Client: What chemical problem does this site on the ASCH domain-containing protein pose?

Consultant: It mixes exposed strand edges, acidic and basic side chains, and nonpolar patches. A binder must cover the greasy parts while replacing the hydrogen bonds that polar groups make with water.

Client: Here is the target: MKFTAMKILTLIIKQKWFDAILSGEKTVETREVRPTNTKYISYRDNNTGKVYKKDSDVPESAWDSEKGVDTVINHYDAIQFWVGYEKNRPGALVEVKGVELVDVCDEETKEPIVYEHNGNEYTMTEIDYHLGKVIEKMNC

And the starting 77-residue minibinder: MKKPYLYVVSLPPPKTPDGPHDPDDYRVYRRRLIDDDDDGHRNYETEEIDRSDLPPAELALVRARAARLSRFFFRRR

Predicted starting complex, target first:
């Protein structure tokens, strides 16, 4: 028998959406994926199989190669939600039962919406966590 | 056009880290933003679109988009 450590993502959330998660009305948590935030995705160099947290750490030759670089979703078993930053803030640990990487597309062309950051071009990308049971509550 | 809906294509991760990605394992949604914040939290009114209801030309575009999701969707070359 092996120990399996739970991987937990910590997120700050507004009170009204926290309440909706606890009531069961909200079952999907959606967050914007940004170049400056390494919580949600990583980058796989398909030439070497090596995975990097930051896109700037991937060799430029990999980006230019035929095999290229894949986006990889970081794995989490649960989300620890906190309402704000105070010491005795409300919180809940909630199971993640599914995850989807989501492209935001132009409705007419069906092409991804793109933008530039620090000289590089990115798609407008979101991540959907499909929520399961509430494992534990804090300060409720 | 304001922003009543976003046309969204999604792709779950492969079943195993090194396993093959199924290019037909995708979903199509329309979403309308209800609330957001500076921390990138998004709350939507969401409707899943049955792929069989899309016109053939639109289905081809969505399928081509889904096939690309496994390679370099976030940062473009």
């Amino acid at each position: 028998m092996k120990f399996t450590a739970m991987k937990i993502l910590t997120l700050i959330i507004k009170q009204k959406w926290f309440d909706a998660i606890l009531s069961g009305e909200k079952t999907v948590e959606t967050r914007e994926v940004r170049p400056t935030n390494t919580k949600y995705i990583s980058y796989r160099d398909n030439n070497t199989g090596k995975v990097y947290k930051k896109d700037s750490d991937v060799p430029e030759s990999a980006w230019d190669s035929e095999k290229g670089v894949d986006t990889v979703i970081n794995h989490y078993d649960a989300i620890q939600f906190w309402v704000g930053y105070e010491k005795n803030r409300p919180g809940a640990l909630v199971e993640v039962k599914g995850v989807e990487l989501v492209d935001v597309c132009d409705e007419e062309t069906k092409e991804p919406i793109v933008y530039e950051h620090n000289g590089n071009e990115y798609t407008m990308t979101e991540i959907d966590y499909h929520l399961g049971k509430v494992i534990e509550k804090m300060n409720c | 056009m304001k922003k009543p809906y976003l046309y969204v294509v999604s792709l779950p991760p492969p079943k195993t880290p090194d396993g093959p990605h199924d290019p037909d394992d995708y979903r199509v949604y329309r979403r309308r933003l209800i609330d957001d914040d500076d921390d990138g939290h998004r709350n939507y009114e969401t409707e899943e679109i049955d792929r069989s209801d899309l016109p053939p030309a639109e289905l081809a575009l969505v399928r081509a988009r889904a096939a690309r999701l496994s390679r370099f969707f976030f940062r473009r070359r």

Consultant: Binder strand 1 pairs with target L101, D103 and C105, and strand 3 with target T30. Strand 2, the helix and the tail add further contacts. Every structure, gain, loss and neutral result here is computed rather than measured. Each trial is compared with the parent, the best design so far, and residues are the binder's unless I call them the target's.

Client: What comes of S to A at position 10, in strand 1, with F to G at position 72, in the tail?

Consultant: Predicted affinity increases, and both substitutions are carried forward. A10 still rests against target E100, though without serine's hydrogen bond. F72 only grazes the target, so glycine may free the tail at little cost, but neither substitution can be credited alone.

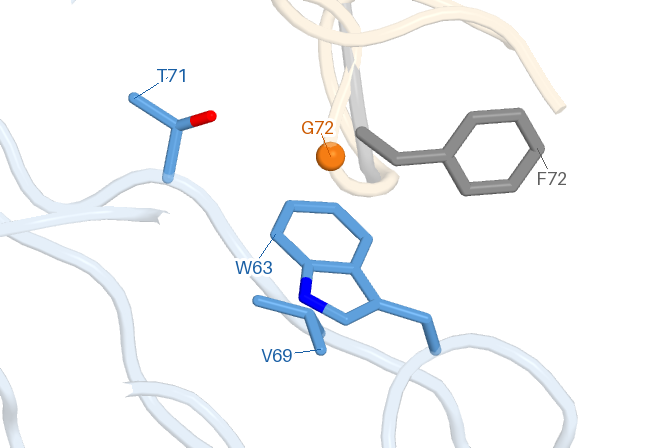
F to G at position 72, with the old side chain gray, the new residue orange, and target W63, V69 and T71 blue. The close-ups each come from a single predicted structure, whose polar contacts are dashed; only those that persist from model to model count as bonds in the text.

Client: And S to T at position 70, in the helix?

Consultant: The predicted effect is neutral, so the parent stays. Serine only brushes target D70 and T71 here, and threonine finds no steady partner.

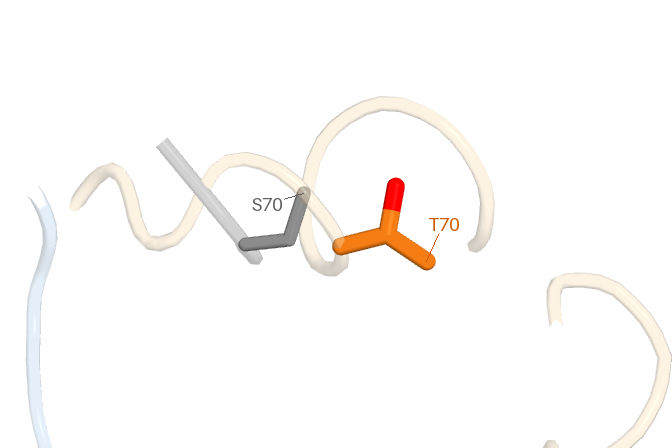
S to T at position 70, with no target residue close enough to draw.

Client: What about D to E at position 35, in strand 2?

Consultant: The modelled interface improves, and E35 joins the parent. It keeps the salt bridge to target K14 and adds target K16, still lying against target W17. D37 takes over the hydrogen bond to that tryptophan. The longer acid probably reaches the lysines more easily.

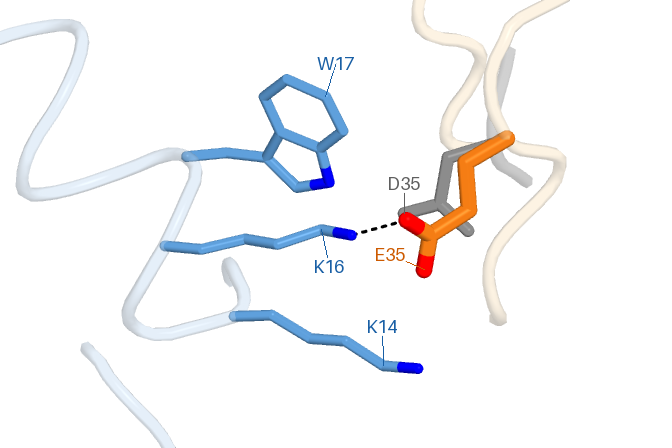
D to E at position 35, beside target K14, K16 and W17.

Client: R to M at position 27, on the same strand?

Consultant: Predicted binding is weaker. Both side chains merely skim target E100, so direct contacts explain little. Losing a positive charge near that acid may matter.

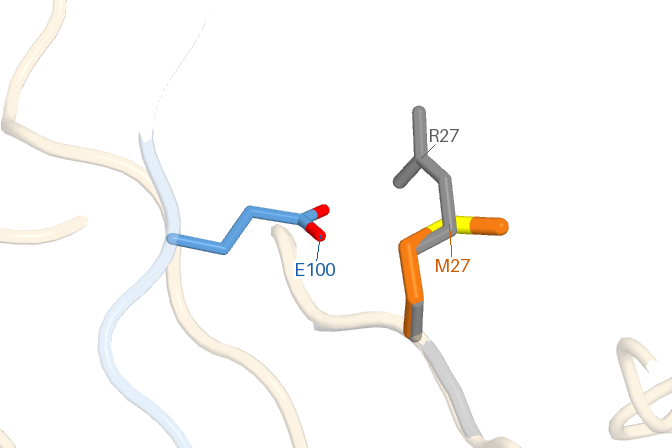
R to M at position 27, near target E100.

Client: How does R to S at position 42, in strand 3, fare?

Consultant: It underperforms in silico. Backbone pairing with target T30 survives, but short, neutral serine cannot replace arginine's salt bridges to target E32 and E126, which likely explains the loss.

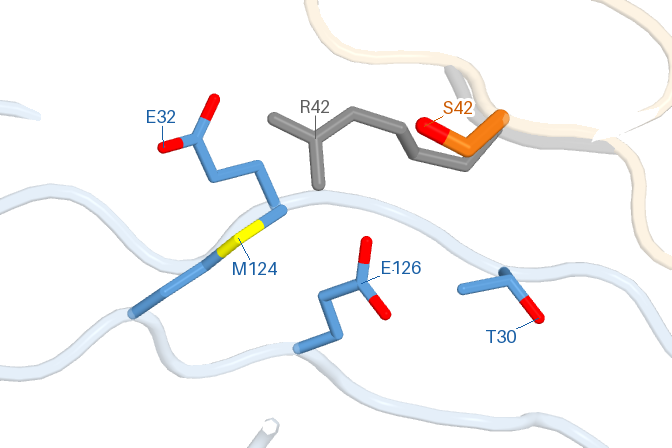
R to S at position 42, with target T30, E32, M124 and E126.

Client: Take Y to W at position 7, R to K at position 31 and G to E at position 72.

Consultant: Predicted affinity decreases. Bulkier W7 loses tyrosine's backbone hydrogen bond to target C105. In strand 2, K31 bridges only to target D128, whereas arginine also reaches target E126. E72 loses glycine's backbone bond to target T71. Any of these could contribute.

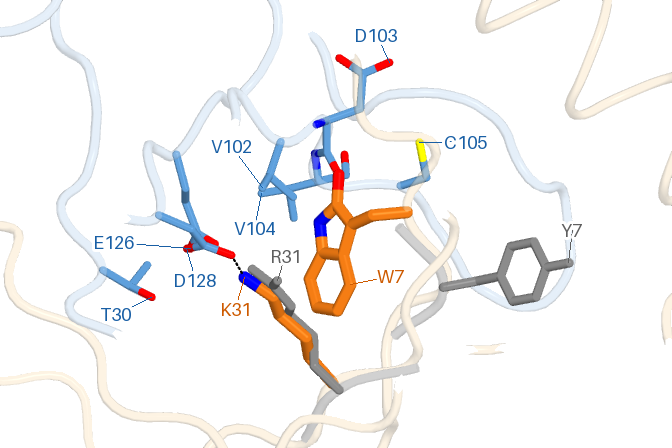
Y to W at position 7 and R to K at position 31, near target C105, E126 and D128, with the old binder laid onto the new pose.

Client: What of A to L at position 10, L to I at position 11 and, in the helix, E to R at position 58?

Consultant: The modelled interface deteriorates sharply. L10 adds contact with target V102, I11 keeps its backbone pairing, and R58 bonds to the backbone of target K110. Y29 loses its hydrogen bond to target E100, but the contacts hardly explain so large a drop.

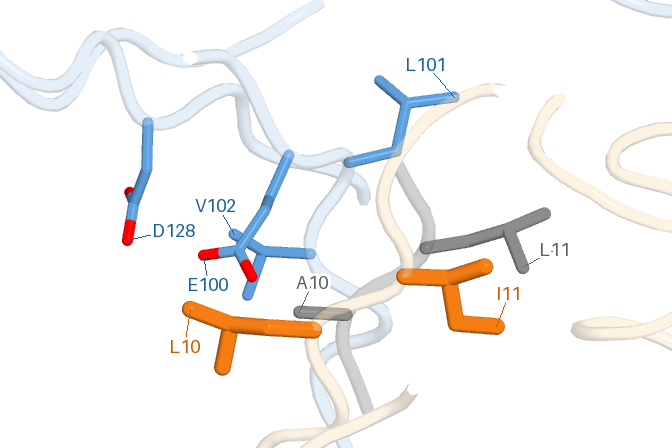
A to L at position 10 and L to I at position 11, with target E100, L101, V102 and D128.

Client: E to Y at position 58, with F to W at position 73 in the tail?

Consultant: Predicted binding is about the same, and neither is kept. W73 settles against target L101, while Y58 gives up contact with target K110. The changes may offset each other.

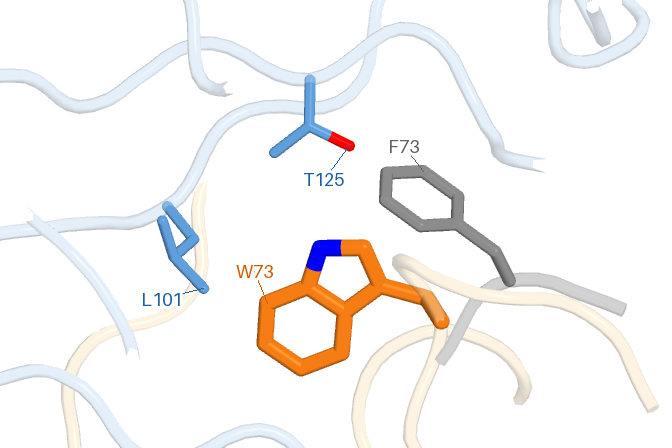
F to W at position 73, near target L101 and T125, with the old binder overlaid on the new pose.

Client: Consider L to F at position 6, N to R at position 43 and E to Q at position 58.

Consultant: The predicted effect is strongly negative. F6 gains contact with target I113, but Q58 loosens from target K110. In strand 3, R43 loses asparagine's hydrogen bond to target K26 and may repel that lysine, though its share is unresolved.

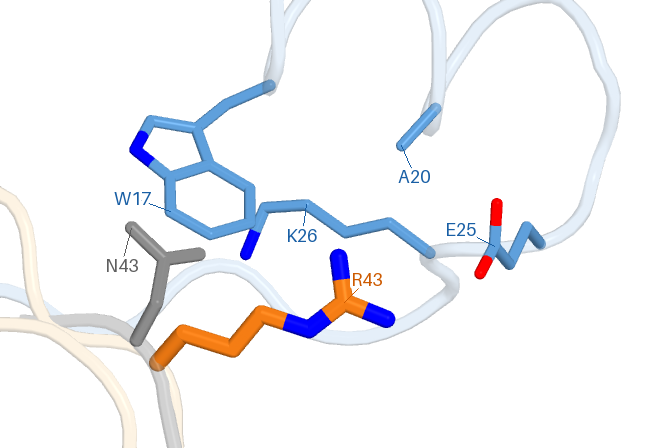
N to R at position 43, with target W17, A20, E25 and K26.

Client: And D to E at position 18, R to L at position 31 and E to D at position 58?

Consultant: Predicted binding is much weaker. Loop position 18 stays marginal, and D58 still meets target K110. Leucine cannot form the salt bridges to target E126 and D128, making it the likeliest cause.

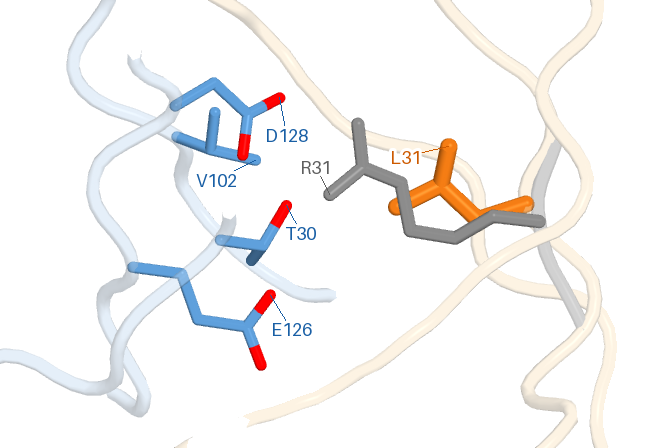
R to L at position 31, with target T30, V102, E126 and D128.

Client: What follows from Y to L at position 44, L to F at position 61 and S to A at position 70?

Consultant: Predicted affinity decreases steeply. In strand 3, L44 still touches target T30 but lacks the hydroxyl that bonds to target E126. In the helix, F61 stays against target K110, while A70 loses the backbone bonds this parent makes with target T71. Both polar losses may count.

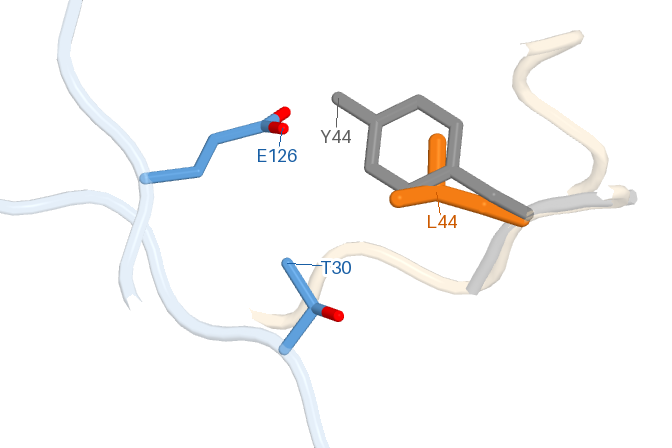
Y to L at position 44, beside target T30 and E126.

Client: L to I at position 6, in strand 1, alone?

Consultant: The modelled interface deteriorates. Both isomers sit against target V104, and L69 loses a backbone bond to target T71 elsewhere. The local contacts offer no clear reason.

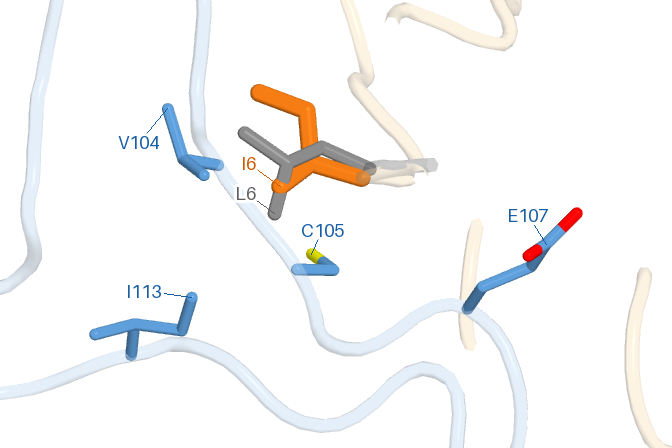
L to I at position 6, with target V104, C105, E107 and I113.

Client: P to G at position 13, in a loop, with I to L at position 34, in strand 2?

Consultant: The pair underperforms in silico. Proline's fit against target I73 and V99 largely disappears, as does isoleucine's against target W17. Glycine may also slacken the loop.

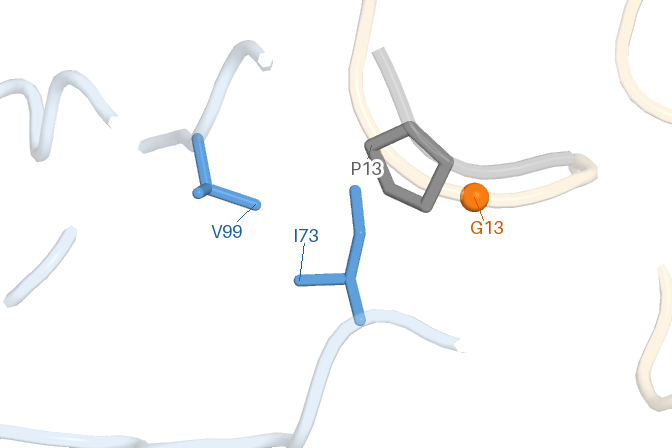
P to G at position 13, near target I73 and V99.

Client: How about E to Q at position 35, E to I at position 58 and L to K at position 69?

Consultant: Predicted binding is far weaker. Neutral Q35 trades salt bridges for a hydrogen bond to target K16, and I58 stays against target K110. In the helix, charged K69 abandons leucine's seat on target L101, V102 and D103. Lost charge pairing and lost packing plausibly both contribute.

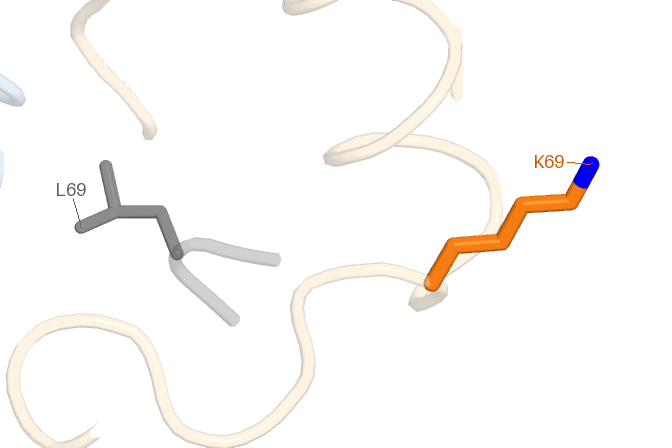
L to K at position 69, with the old binder laid onto the new pose and no target residue close enough to draw.

Client: R to L at position 71, at the helix's end?

Consultant: The predicted effect is negative. Arginine pairs with target D70 and donates a hydrogen bond to the backbone of target K67. Leucine can do neither, which probably accounts for it.

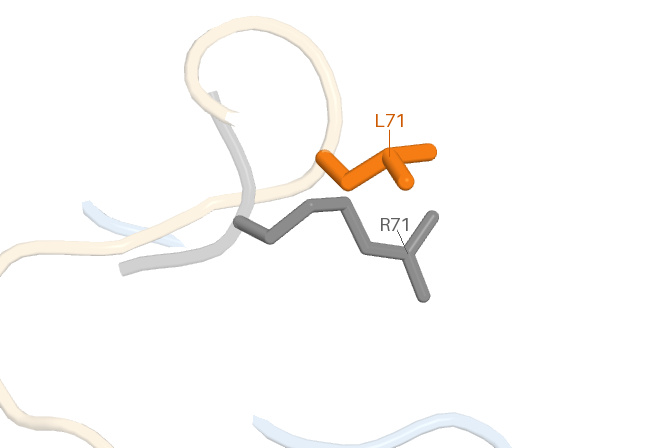
R to L at position 71, with the old binder overlaid on the new pose and no target residue near enough to show.

Client: What about R to I at position 30, R to F at position 31 and D to N at position 38, all in strand 2?

Consultant: Predicted affinity decreases greatly. I30 loses the salt bridge to target E107, and F31 swaps those to target E126 and D128 for contact with target V102. D38 has little contact to lose. Nonpolar side chains seem poorly matched to these acids.

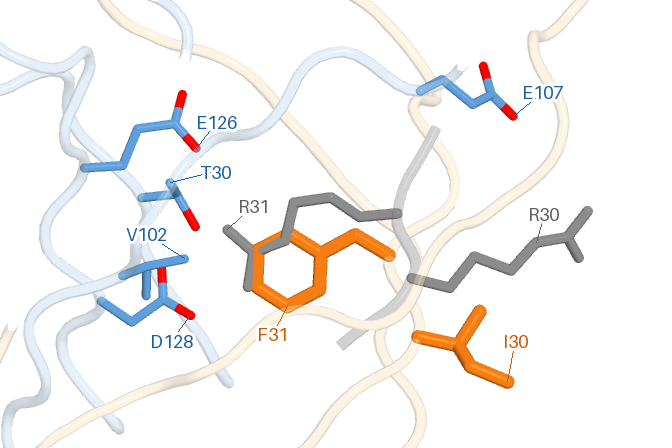
R to I at position 30 and R to F at position 31, with target V102, E107, E126 and D128.

Client: And V to S at position 8, H to W at position 21 and F to R at position 74?

Consultant: This outperforms the parent in silico and is kept. In strand 1, S8 loosens from target V102 and V104. Loop residue W21 covers target T71, I73 and L101, where histidine hardly reaches. F74 is only loosely engaged in the parent, whereas R74 pairs with target E60 and lies against target W63 and Y122. Either gain could be responsible.

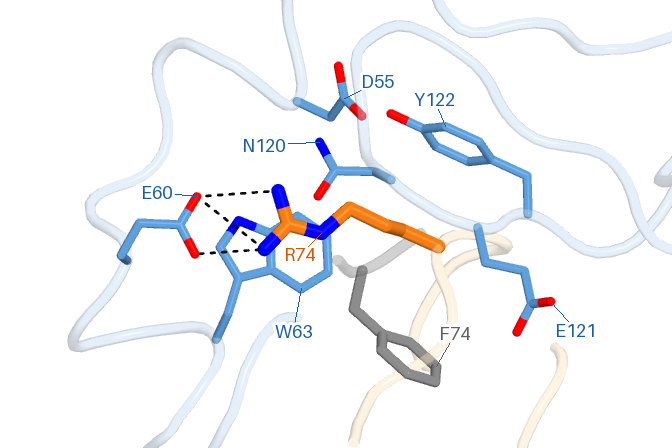
F to R at position 74, with target E60, W63, N120 and Y122.

Client: Which design is best overall?

Consultant: That one, with far stronger predicted binding than the start. It carries S8, A10, W21, E35, G72 and R74: MKKPYLYSVALPPPKTPDGPWDPDDYRVYRRRLIEDDDDGHRNYETEEIDRSDLPPAELALVRARAARLSRGFRRRR

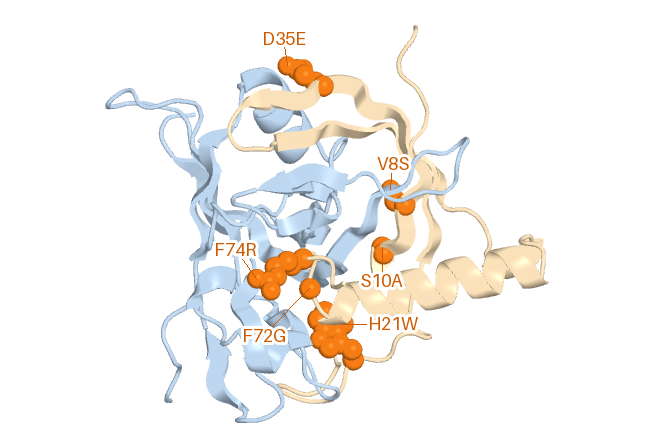
The final complex, with the target pale blue, the binder pale orange and side chains that differ from the start as orange spheres.

Client: So what does this target want from a binder?

Consultant: The predictions favor backbone pairing through positions 7, 9, 11 and 42, surrounded by matched charges. That means arginines at 27, 30, 31, 42, 71 and 74 near target acids, and glutamate at 35 by the target's lysines. They favor hydrogen bonding from N43 and Y44, and nonpolar packing from L6, P13, W21, I34 and L69. F73 fills the patch around target V33, I41 and Y122, which F74 occupies at the start.

They disfavor removing those charges or hydrogen-bonding groups, and even the change of branching at position 6. Single substitutions support the preferences at 6, 27, 35, 42 and 71, while the rest are inferred from combined substitutions and modelled contacts.